# Side-chain replacements in a nanobody against a ClpX-type ZB domain protein

The target is a ClpX-type ZB domain-containing protein from Bdellovibrionota.

Target sequence: MRTDLNELKNFLEYDFNKKMEFNPQYYKKAFARDLGISATALNEFLAGKRELSYKNINTVFRYINSRVHCSWCDRHKDNTKFLIQGPRNQYICNICVDKCNEIVRDYCR

Starting nanobody, the first template (numbered sequentially along the chain): QVQLQESGGGLVQAGGSLRLSCAASGSAIFYASATWYRQAPGKQREWVATMNRRGILFYASSVEGRFTLSRDNAKNTVYLQMNSLKPEDTAVYYCNLYRFGPDYWGQGTQVTVSS

Predicted complex (target, then binder):
Amino acid sequence: MRTDLNELKNFLEYDFNKKMEFNPQYYKKAFARDLGISATALNEFLAGKRELSYKNINTVFRYINSRVHCSWCDRHKDNTKFLIQGPRNQYICNICVDKCNEIVRDYCR
Amino acid sequence: QVQLQESGGGLVQAGGSLRLSCAASGSAIFYASATWYRQAPGKQREWVATMNRRGILFYASSVEGRFTLSRDNAKNTVYLQMNSLKPEDTAVYYCNLYRFGPDYWGQGTQVTVSS
């Protein structure tokens, strides 16, 4: 997990920029609030000045994992074209629907 | 940055076996979904197998029963064991990882199955 902090930094920058594309008035302070960490902690982490504490890492991963995602391939909603909801809050994405279709075609020959 | 390197490809006779490896640098494999694709010359890239981060396995019908996907978190590596190989399995095999942001792709490893 320690060696993944650059990957986490890159994701947070990507996610923030994506939110700004939908709402140009979206700011780093609002992002920090949505993540559940202080703006100072977020800004210093992204600038490479300080690492996130264990508590802040856990909080950020709760944010990441709270996103709606495909129950089959784990892709989050924003990395798919669509998600279809099934029972018990299970979801399947367009990519996995295509995979299922391949299997069905083969069995129905 | 996460980088993937596929290995283990080569030339093998029909009925033989190969084990492909996908080694990740930067410890990306833990909590990742791993997928193998393959592409034969002049054909579209085809899905082969997926292991989600919980270890649930999905296989294309053309390989089910012959290929086994596994991972070794200590080595940060995903494996594709390919048994009972057929000439139709000839392709460049690509490893894909997904964790929570962008996809990571390897550059591929050639598998050639002679009749």

All structures, and all judgments of whether a change strengthens, weakens or preserves binding, are computed rather than measured.

## Step 1

A variant carrying Ala34 to Val, Arg53 to Ser, Arg99 to Lys and Pro102 to Arg is built from the template. It is predicted to be the weaker binder and is not kept. In the template, binder Arg53 (CDR2) and Arg99 (CDR3) form salt bridges with target Asp74 and Glu7, respectively, while binder Ala34 and Pro102 make no stable contact. The variant cannot be placed reliably on the target, and no single replacement can be blamed.

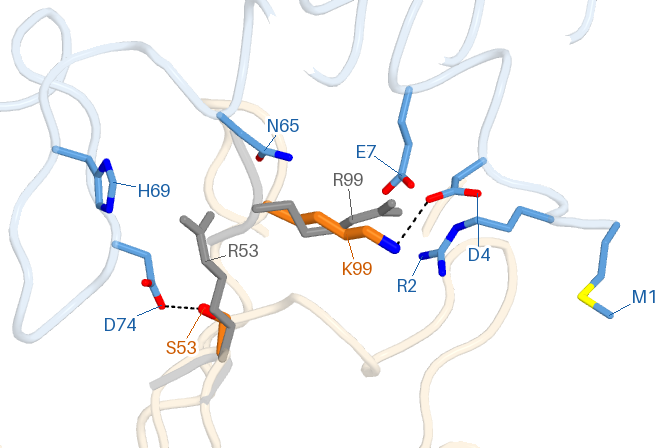
Arg99 to Lys and Arg53 to Ser near target Glu7 and Asp74, with old side chains gray, new ones orange and target residues blue. Here and below, any dashes link polar atoms that lie close in one sampled model; the text counts only contacts that most of the models share.

## Step 2

With Phe58 to Leu, Tyr98 to Thr, Phe100 to Tyr and Gly101 to Ser, the modelled binder looks far worse than the template, which stays. Binder Phe58 rests against target Trp72, and binder Tyr98 against the target loop spanning Asp74 to Asn79, which binder Gly101 only grazes. Binder Phe100 sits among target Leu8, Phe11, Phe61 and Ile64. Removing two rings and adding a hydroxyl in that hydrophobic patch could each be costly.

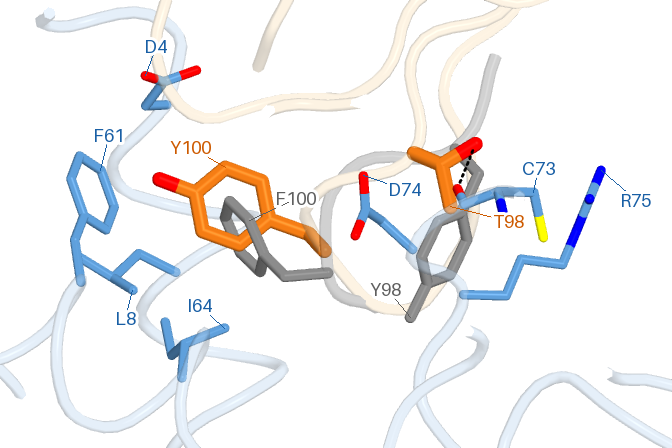
Phe100 to Tyr and Tyr98 to Thr, with target Leu8, Phe61, Ile64, Asp74 and Arg75.

## Step 3

The binder is changed by Tyr98 to Lys. Severe impairment of binding is predicted, and the template is retained. The tyrosine lies against target Asp74, Arg75, His76 and Asn79, hydrogen bonding to the last two. A flexible lysine probably cannot reproduce this mix of flat packing and directed bonds, and it would bring a positive charge near target Arg75.

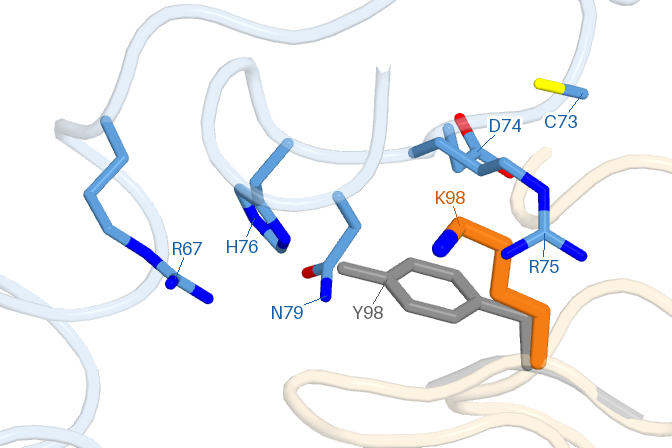
Tyr98 to Lys, laid onto the template's pose beside target Asp74, Arg75, His76 and Asn79.

## Step 4

For Ser27 to His and Gly101 to Asn in the binder, the computed verdict is greatly worsened binding, so neither is kept. Binder Ser27 only brushes target Met1 and Thr3, as binder Gly101 does target Asn79. These marginal contacts do not explain so large a loss, and the variant gives no dependable complex to inspect.

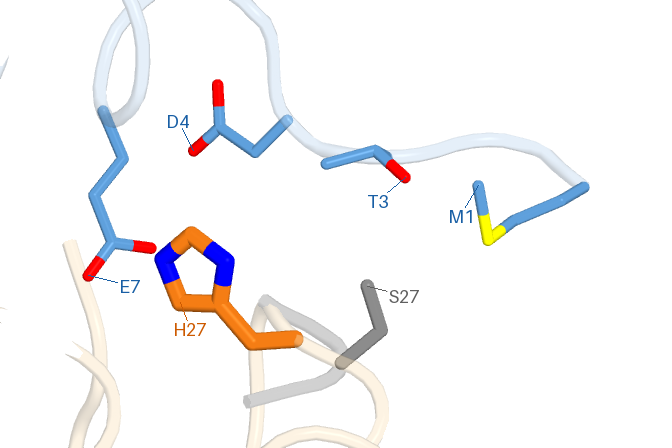
Ser27 to His near target Met1, Thr3, Asp4 and Glu7.

## Step 5

Consider Ser27 to Glu in the binder's CDR1. It is predicted to hurt binding and is discarded. The serine has little contact to lose, so the cause may lie in what is added: a carboxylate near the target's N-terminal segment could be repelled by target Asp4. No reliable bound structure is available to confirm this.

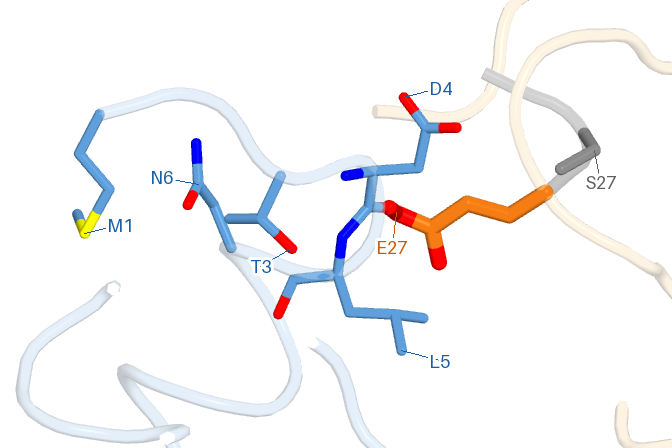
Ser27 to Glu near target Met1, Thr3 and Asp4.

## Step 6

A variant carrying Gly26 to Glu, Ser27 to Arg, Gly101 to Tyr and Pro102 to Phe is built from the template. It is the stronger binder by prediction and becomes the new template.

Binder positions 101 and 102 previously made almost no contact. Tyr101 now packs against target Phe11, Tyr14, Arg67, His76 and Asp78, hydrogen bonding to Arg67 and, through its backbone, to Asn79. Binder Phe102 covers target Asn10 and Phe11. Elsewhere, binder Val2 reaches target Glu7, and binder Tyr31 reaches target Phe61. Since binder Glu26 and Arg27 hardly engage the target, the two rings meeting an aromatic surface are the likeliest source of the gain, although neither is tested alone.

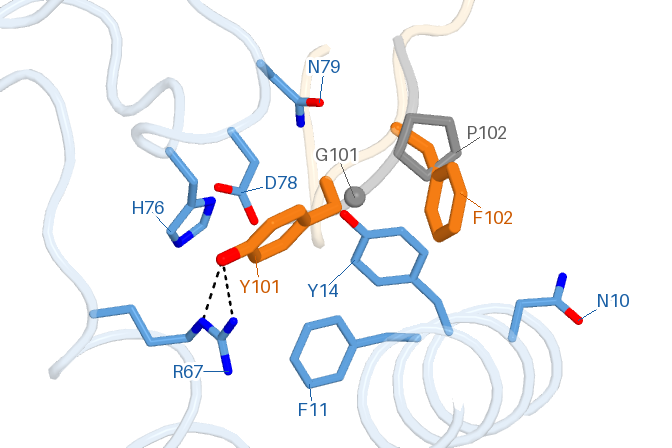
Gly101 to Tyr and Pro102 to Phe, with target Asn10, Phe11, Tyr14, Arg67 and His76.

## Step 7

With Ala28 to Ser and Tyr31 to Trp, the modelled binder looks neither better nor worse, and the template stands. Binder position 28 has no lasting target contact with either side chain. At binder position 31, tryptophan leans on target Phe61 just as tyrosine does, which suggests that the larger ring fits but adds nothing.

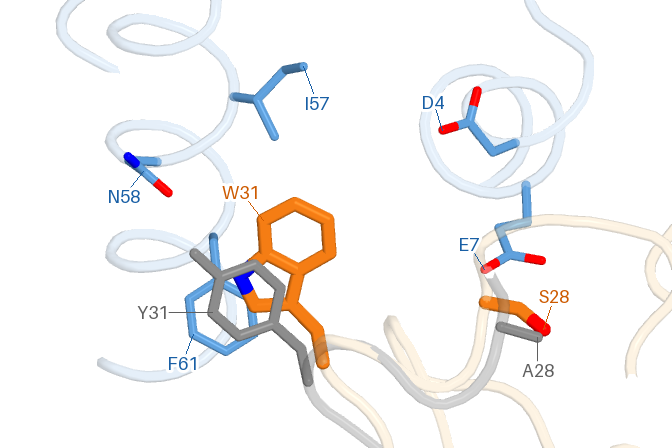
Tyr31 to Trp and Ala28 to Ser, with target Ile57, Asn58 and Phe61.

## Step 8

The binder is changed by Tyr31 to Asp, Phe58 to Asp, Tyr98 to Met and Tyr104 to Lys. A large loss of predicted binding follows, and the variant is dropped. In the template, these four rings meet target Phe61, Trp72, the loop around His76, and Glu7, respectively. Aspartate is a poor partner for aromatic surfaces, and methionine lacks tyrosine's hydroxyl, so several losses probably combine.

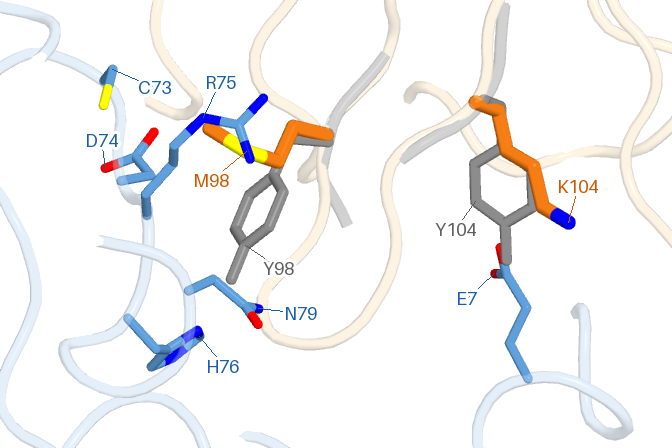
Tyr98 to Met and Tyr104 to Lys, laid onto the template's pose near target Glu7, Arg75, His76 and Asn79.

## Step 9

For Arg27 to Ser and Asn96 to Tyr in the binder, the computed verdict is much weaker binding, leaving the template unchanged. Binder Arg27 has no consistent partner, and binder Asn96 only skims target Arg75. A bulky tyrosine might crowd that target loop or distort CDR3, but the contacts do not settle the cause.

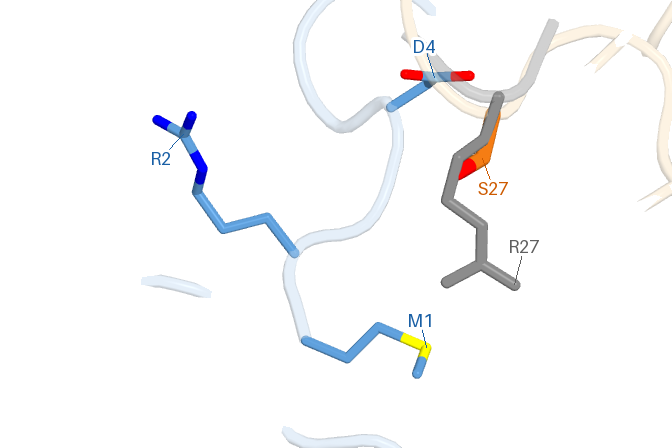
Arg27 to Ser, laid onto the template's pose near target Met1, Arg2 and Asp4.

## Step 10

Consider Ala28 to Pro, Thr50 to Ile, Tyr59 to Ile and Tyr104 to Trp. Together they are expected to hurt binding badly, and none is kept. Binder Thr50 hydrogen bonds to target Lys99, and binder Tyr104 to target Glu7, whereas the other two positions have little or no contact. Both hydroxyls disappear, and proline may also reshape CDR1, but these effects cannot be separated.

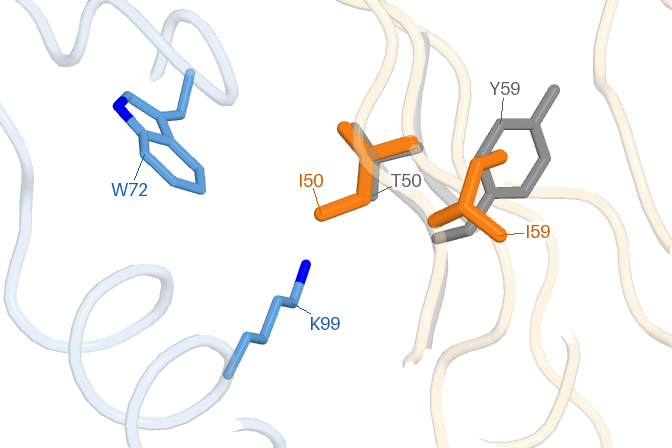
Thr50 to Ile and Tyr59 to Ile, with target Trp72 and Lys99.

## Step 11

The Arg53 to Leu variant is built from the template. It is predicted to be the stronger binder and is carried forward.

The arginine contacts target Asn65 and His69 and forms a salt bridge with target Asp74. Leucine gives these up, keeps the packing and backbone hydrogen bond to Asp74, and adds contact with target Phe61. Binder Tyr31 now reaches target Ile57, binder Phe102 reaches target Tyr14, and binder Asn96 hydrogen bonds to target Arg75, while binder Tyr101 loses contacts with target Arg67 and Asp78. The salt bridge thus appears dispensable, perhaps because a shorter, neutral side chain lets neighbouring loops settle better.

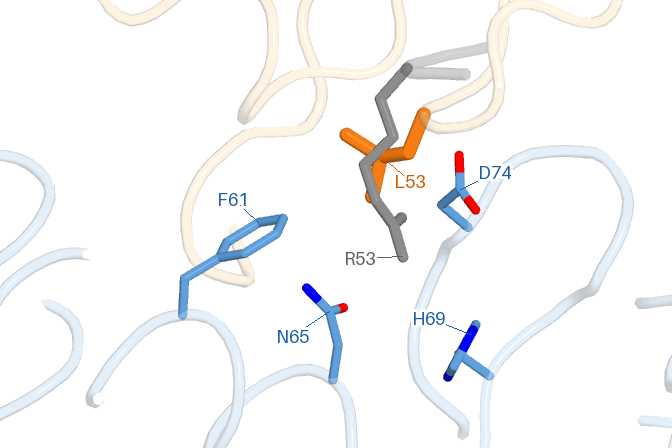
Arg53 to Leu, with target Phe61, Asn65, His69 and Asp74.

## Step 12

With Tyr31 to Trp, Phe58 to Leu, Arg99 to His and Phe102 to Val, the modelled binder looks much worse, so the template remains. Tryptophan at position 31 was tolerated in step 7, making the others likelier causes. Mostly neutral histidine would struggle to keep the salt bridge to target Glu7. Leucine offers less surface to target Trp72, as does valine to target Asn10, Phe11 and Tyr14.

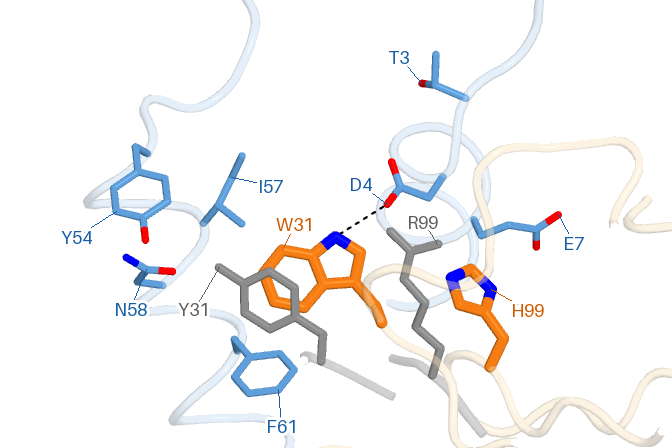
Tyr31 to Trp and Arg99 to His, with target Glu7, Ile57, Asn58 and Phe61.

## Step 13

The binder is changed by Leu53 to Asn and Arg99 to Lys. Enhanced binding is predicted, and this variant becomes the template. Binder Asn53 loses leucine's contact with target Phe61 but adds a side-chain hydrogen bond to target Asp74, alongside the backbone bond. Binder Lys99 preserves the packing and salt bridge with target Glu7. An amide donating to a carboxylate is a plausible source of the gain, though the lysine may also contribute.

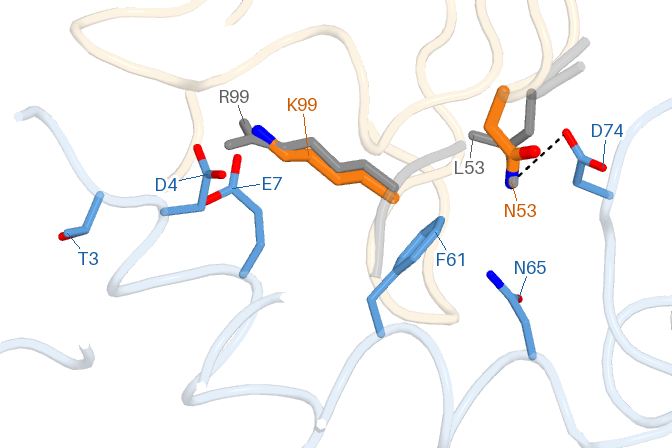
Leu53 to Asn and Arg99 to Lys, with target Glu7, Phe61 and Asp74.

## Step 14

For Glu26 to Gly and Tyr101 to Gly in the binder, the computed verdict is sharply worsened binding, and both reversions are rejected. Binder Glu26 only grazes target Asp4. Binder Tyr101, by contrast, now lies against target Phe11, Tyr14, Ile64 and His76 and hydrogen bonds to target Asp78 and Asn79. Losing this ring probably dominates, although two glycines could also loosen the loops.

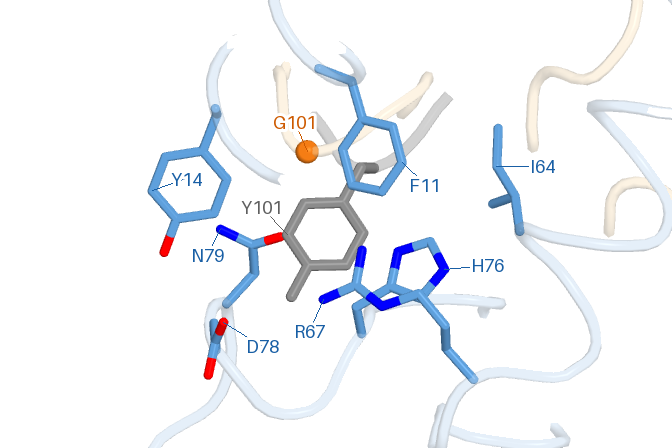
Tyr101 to Gly, with target Phe11, Tyr14, Ile64, His76 and Asp78.

## Step 15

Consider Tyr59 to Gly in the binder's CDR2. It hurts predicted binding and is not adopted. Either residue makes only glancing contact with target Ile103, and the differences appear elsewhere. Binder Thr50 loses its hydrogen bond to target Lys99 and binder Phe100 loses contact with target Ile57, although binder Tyr101 regains a bond to target Arg67. The tyrosine may therefore act indirectly, by supporting the shape of CDR2.

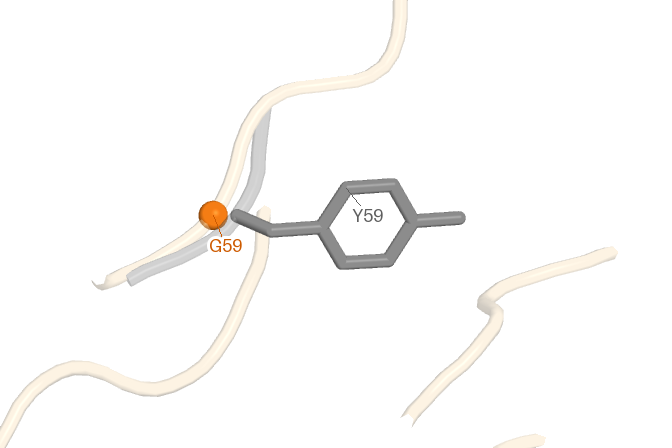
Tyr59 to Gly, with no target residue close enough to be drawn.

## Step 16

A variant carrying Arg27 to Asn, Tyr31 to His, Phe58 to Trp and Tyr98 to Arg is built from the template. It is predicted to be by far the weaker binder and is set aside. Binder Arg27 at this stage touches target Asp4, binder Tyr31 meets target Ile57, Asn58 and Phe61, and binder Phe58 meets target Trp72. A cation replacing binder Tyr98 echoes step 3 and might suffice to explain the loss, but any of the four could contribute.

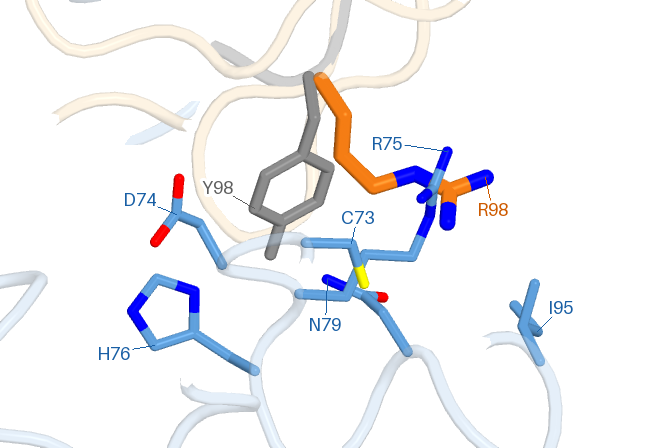
Tyr98 to Arg, laid onto the template's pose beside target Asp74, Arg75, His76 and Asn79.

## Step 17

With Tyr98 to Asp and Tyr101 to Lys, the modelled binder looks far worse than the template, which is kept. Both tyrosines engage target His76 and Asn79, and binder Tyr101 also spans across to target Phe11 and Tyr14. The charged replacements lack broad packing faces and are costly to strip of water, which may explain why no convincing complex emerges.

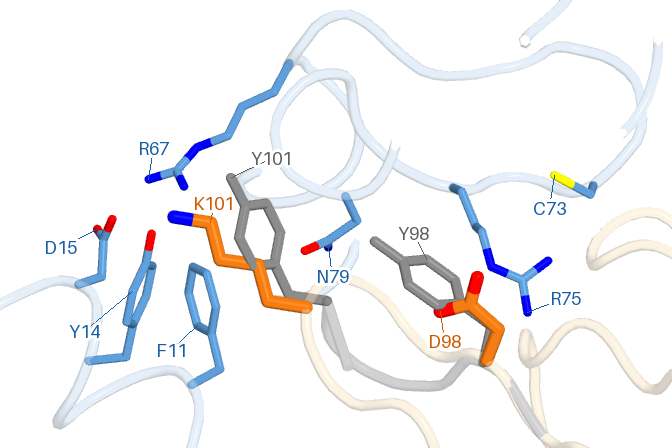
Tyr101 to Lys and Tyr98 to Asp, laid onto the template's pose near target Phe11, Tyr14, Arg75 and Asn79.

## Step 18

The binder is changed by Ser33 to Asn, Phe58 to Glu, Phe102 to Leu and Tyr104 to Asp. Predicted binding is heavily impaired, and the template stays. Binder Ser33 hydrogen bonds to target Asp74 and the backbone of target Cys73, where asparagine may be too large. The other replacements remove rings that lie against target Trp72, Phe11 and Glu7, respectively, so the cause is probably shared.

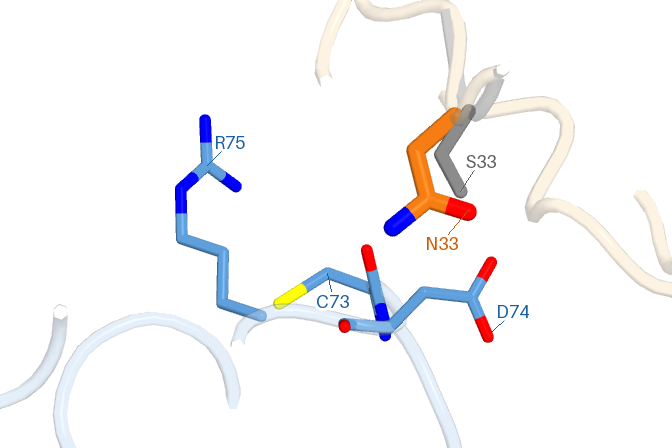
Ser33 to Asn, laid onto the template's pose beside target Cys73, Asp74 and Arg75.

## Resulting design

The best design is the template from step 13, predicted to bind far better than the starting nanobody, with moderate confidence in its modelled interface. It carries Gly26 to Glu, Ser27 to Arg, Arg53 to Asn, Arg99 to Lys, Gly101 to Tyr and Pro102 to Phe.

Final sequence: QVQLQESGGGLVQAGGSLRLSCAASERAIFYASATWYRQAPGKQREWVATMNNRGILFYASSVEGRFTLSRDNAKNTVYLQMNSLKPEDTAVYYCNLYKFYFDYWGQGTQVTVSS

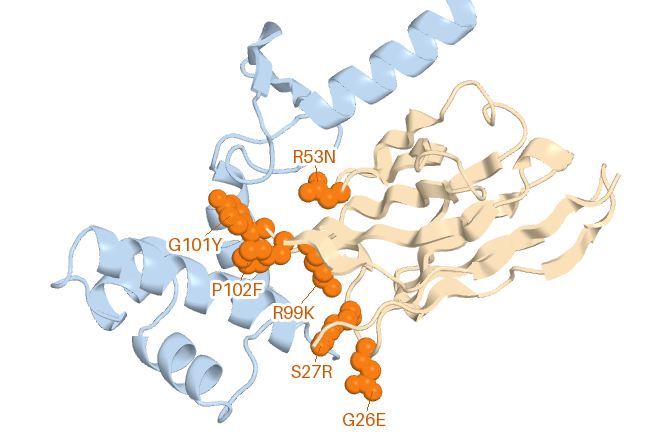
The whole final complex, with the target pale blue, the binder pale orange and side chains that differ from the start as orange spheres.

## What this target wants from a binder

The predictions favor an aromatic CDR3. Binder Tyr98 packs and hydrogen bonds along the target loop from Asp74 to Asn79, and binder Phe100 fills the hydrophobic patch of target Leu8, Ile57, Phe61 and Ile64. Binder Tyr101 and Phe102 extend this surface over target Phe11 and Tyr14. Further rings at binder positions 31, 58 and 104 meet target Phe61, Trp72 and Glu7, respectively.

Around this core, the favored designs use compact polar side chains: binder Ser33 and Asn53 for target Asp74, and binder Thr50 for target Lys99. At binder position 53, even leucine is preferred to a salt-bridging arginine. Charge pairs persist between binder Lys99 and target Glu7, and between binder Asp103 and target Arg75.

Single replacements argue against lysine at binder position 98, glutamate at 27 and glycine at 59, even though the last two positions have little direct contact. Combined replacements suggest a broader caution: the predictions disfavor trading the interface's aromatic rings for small or charged side chains.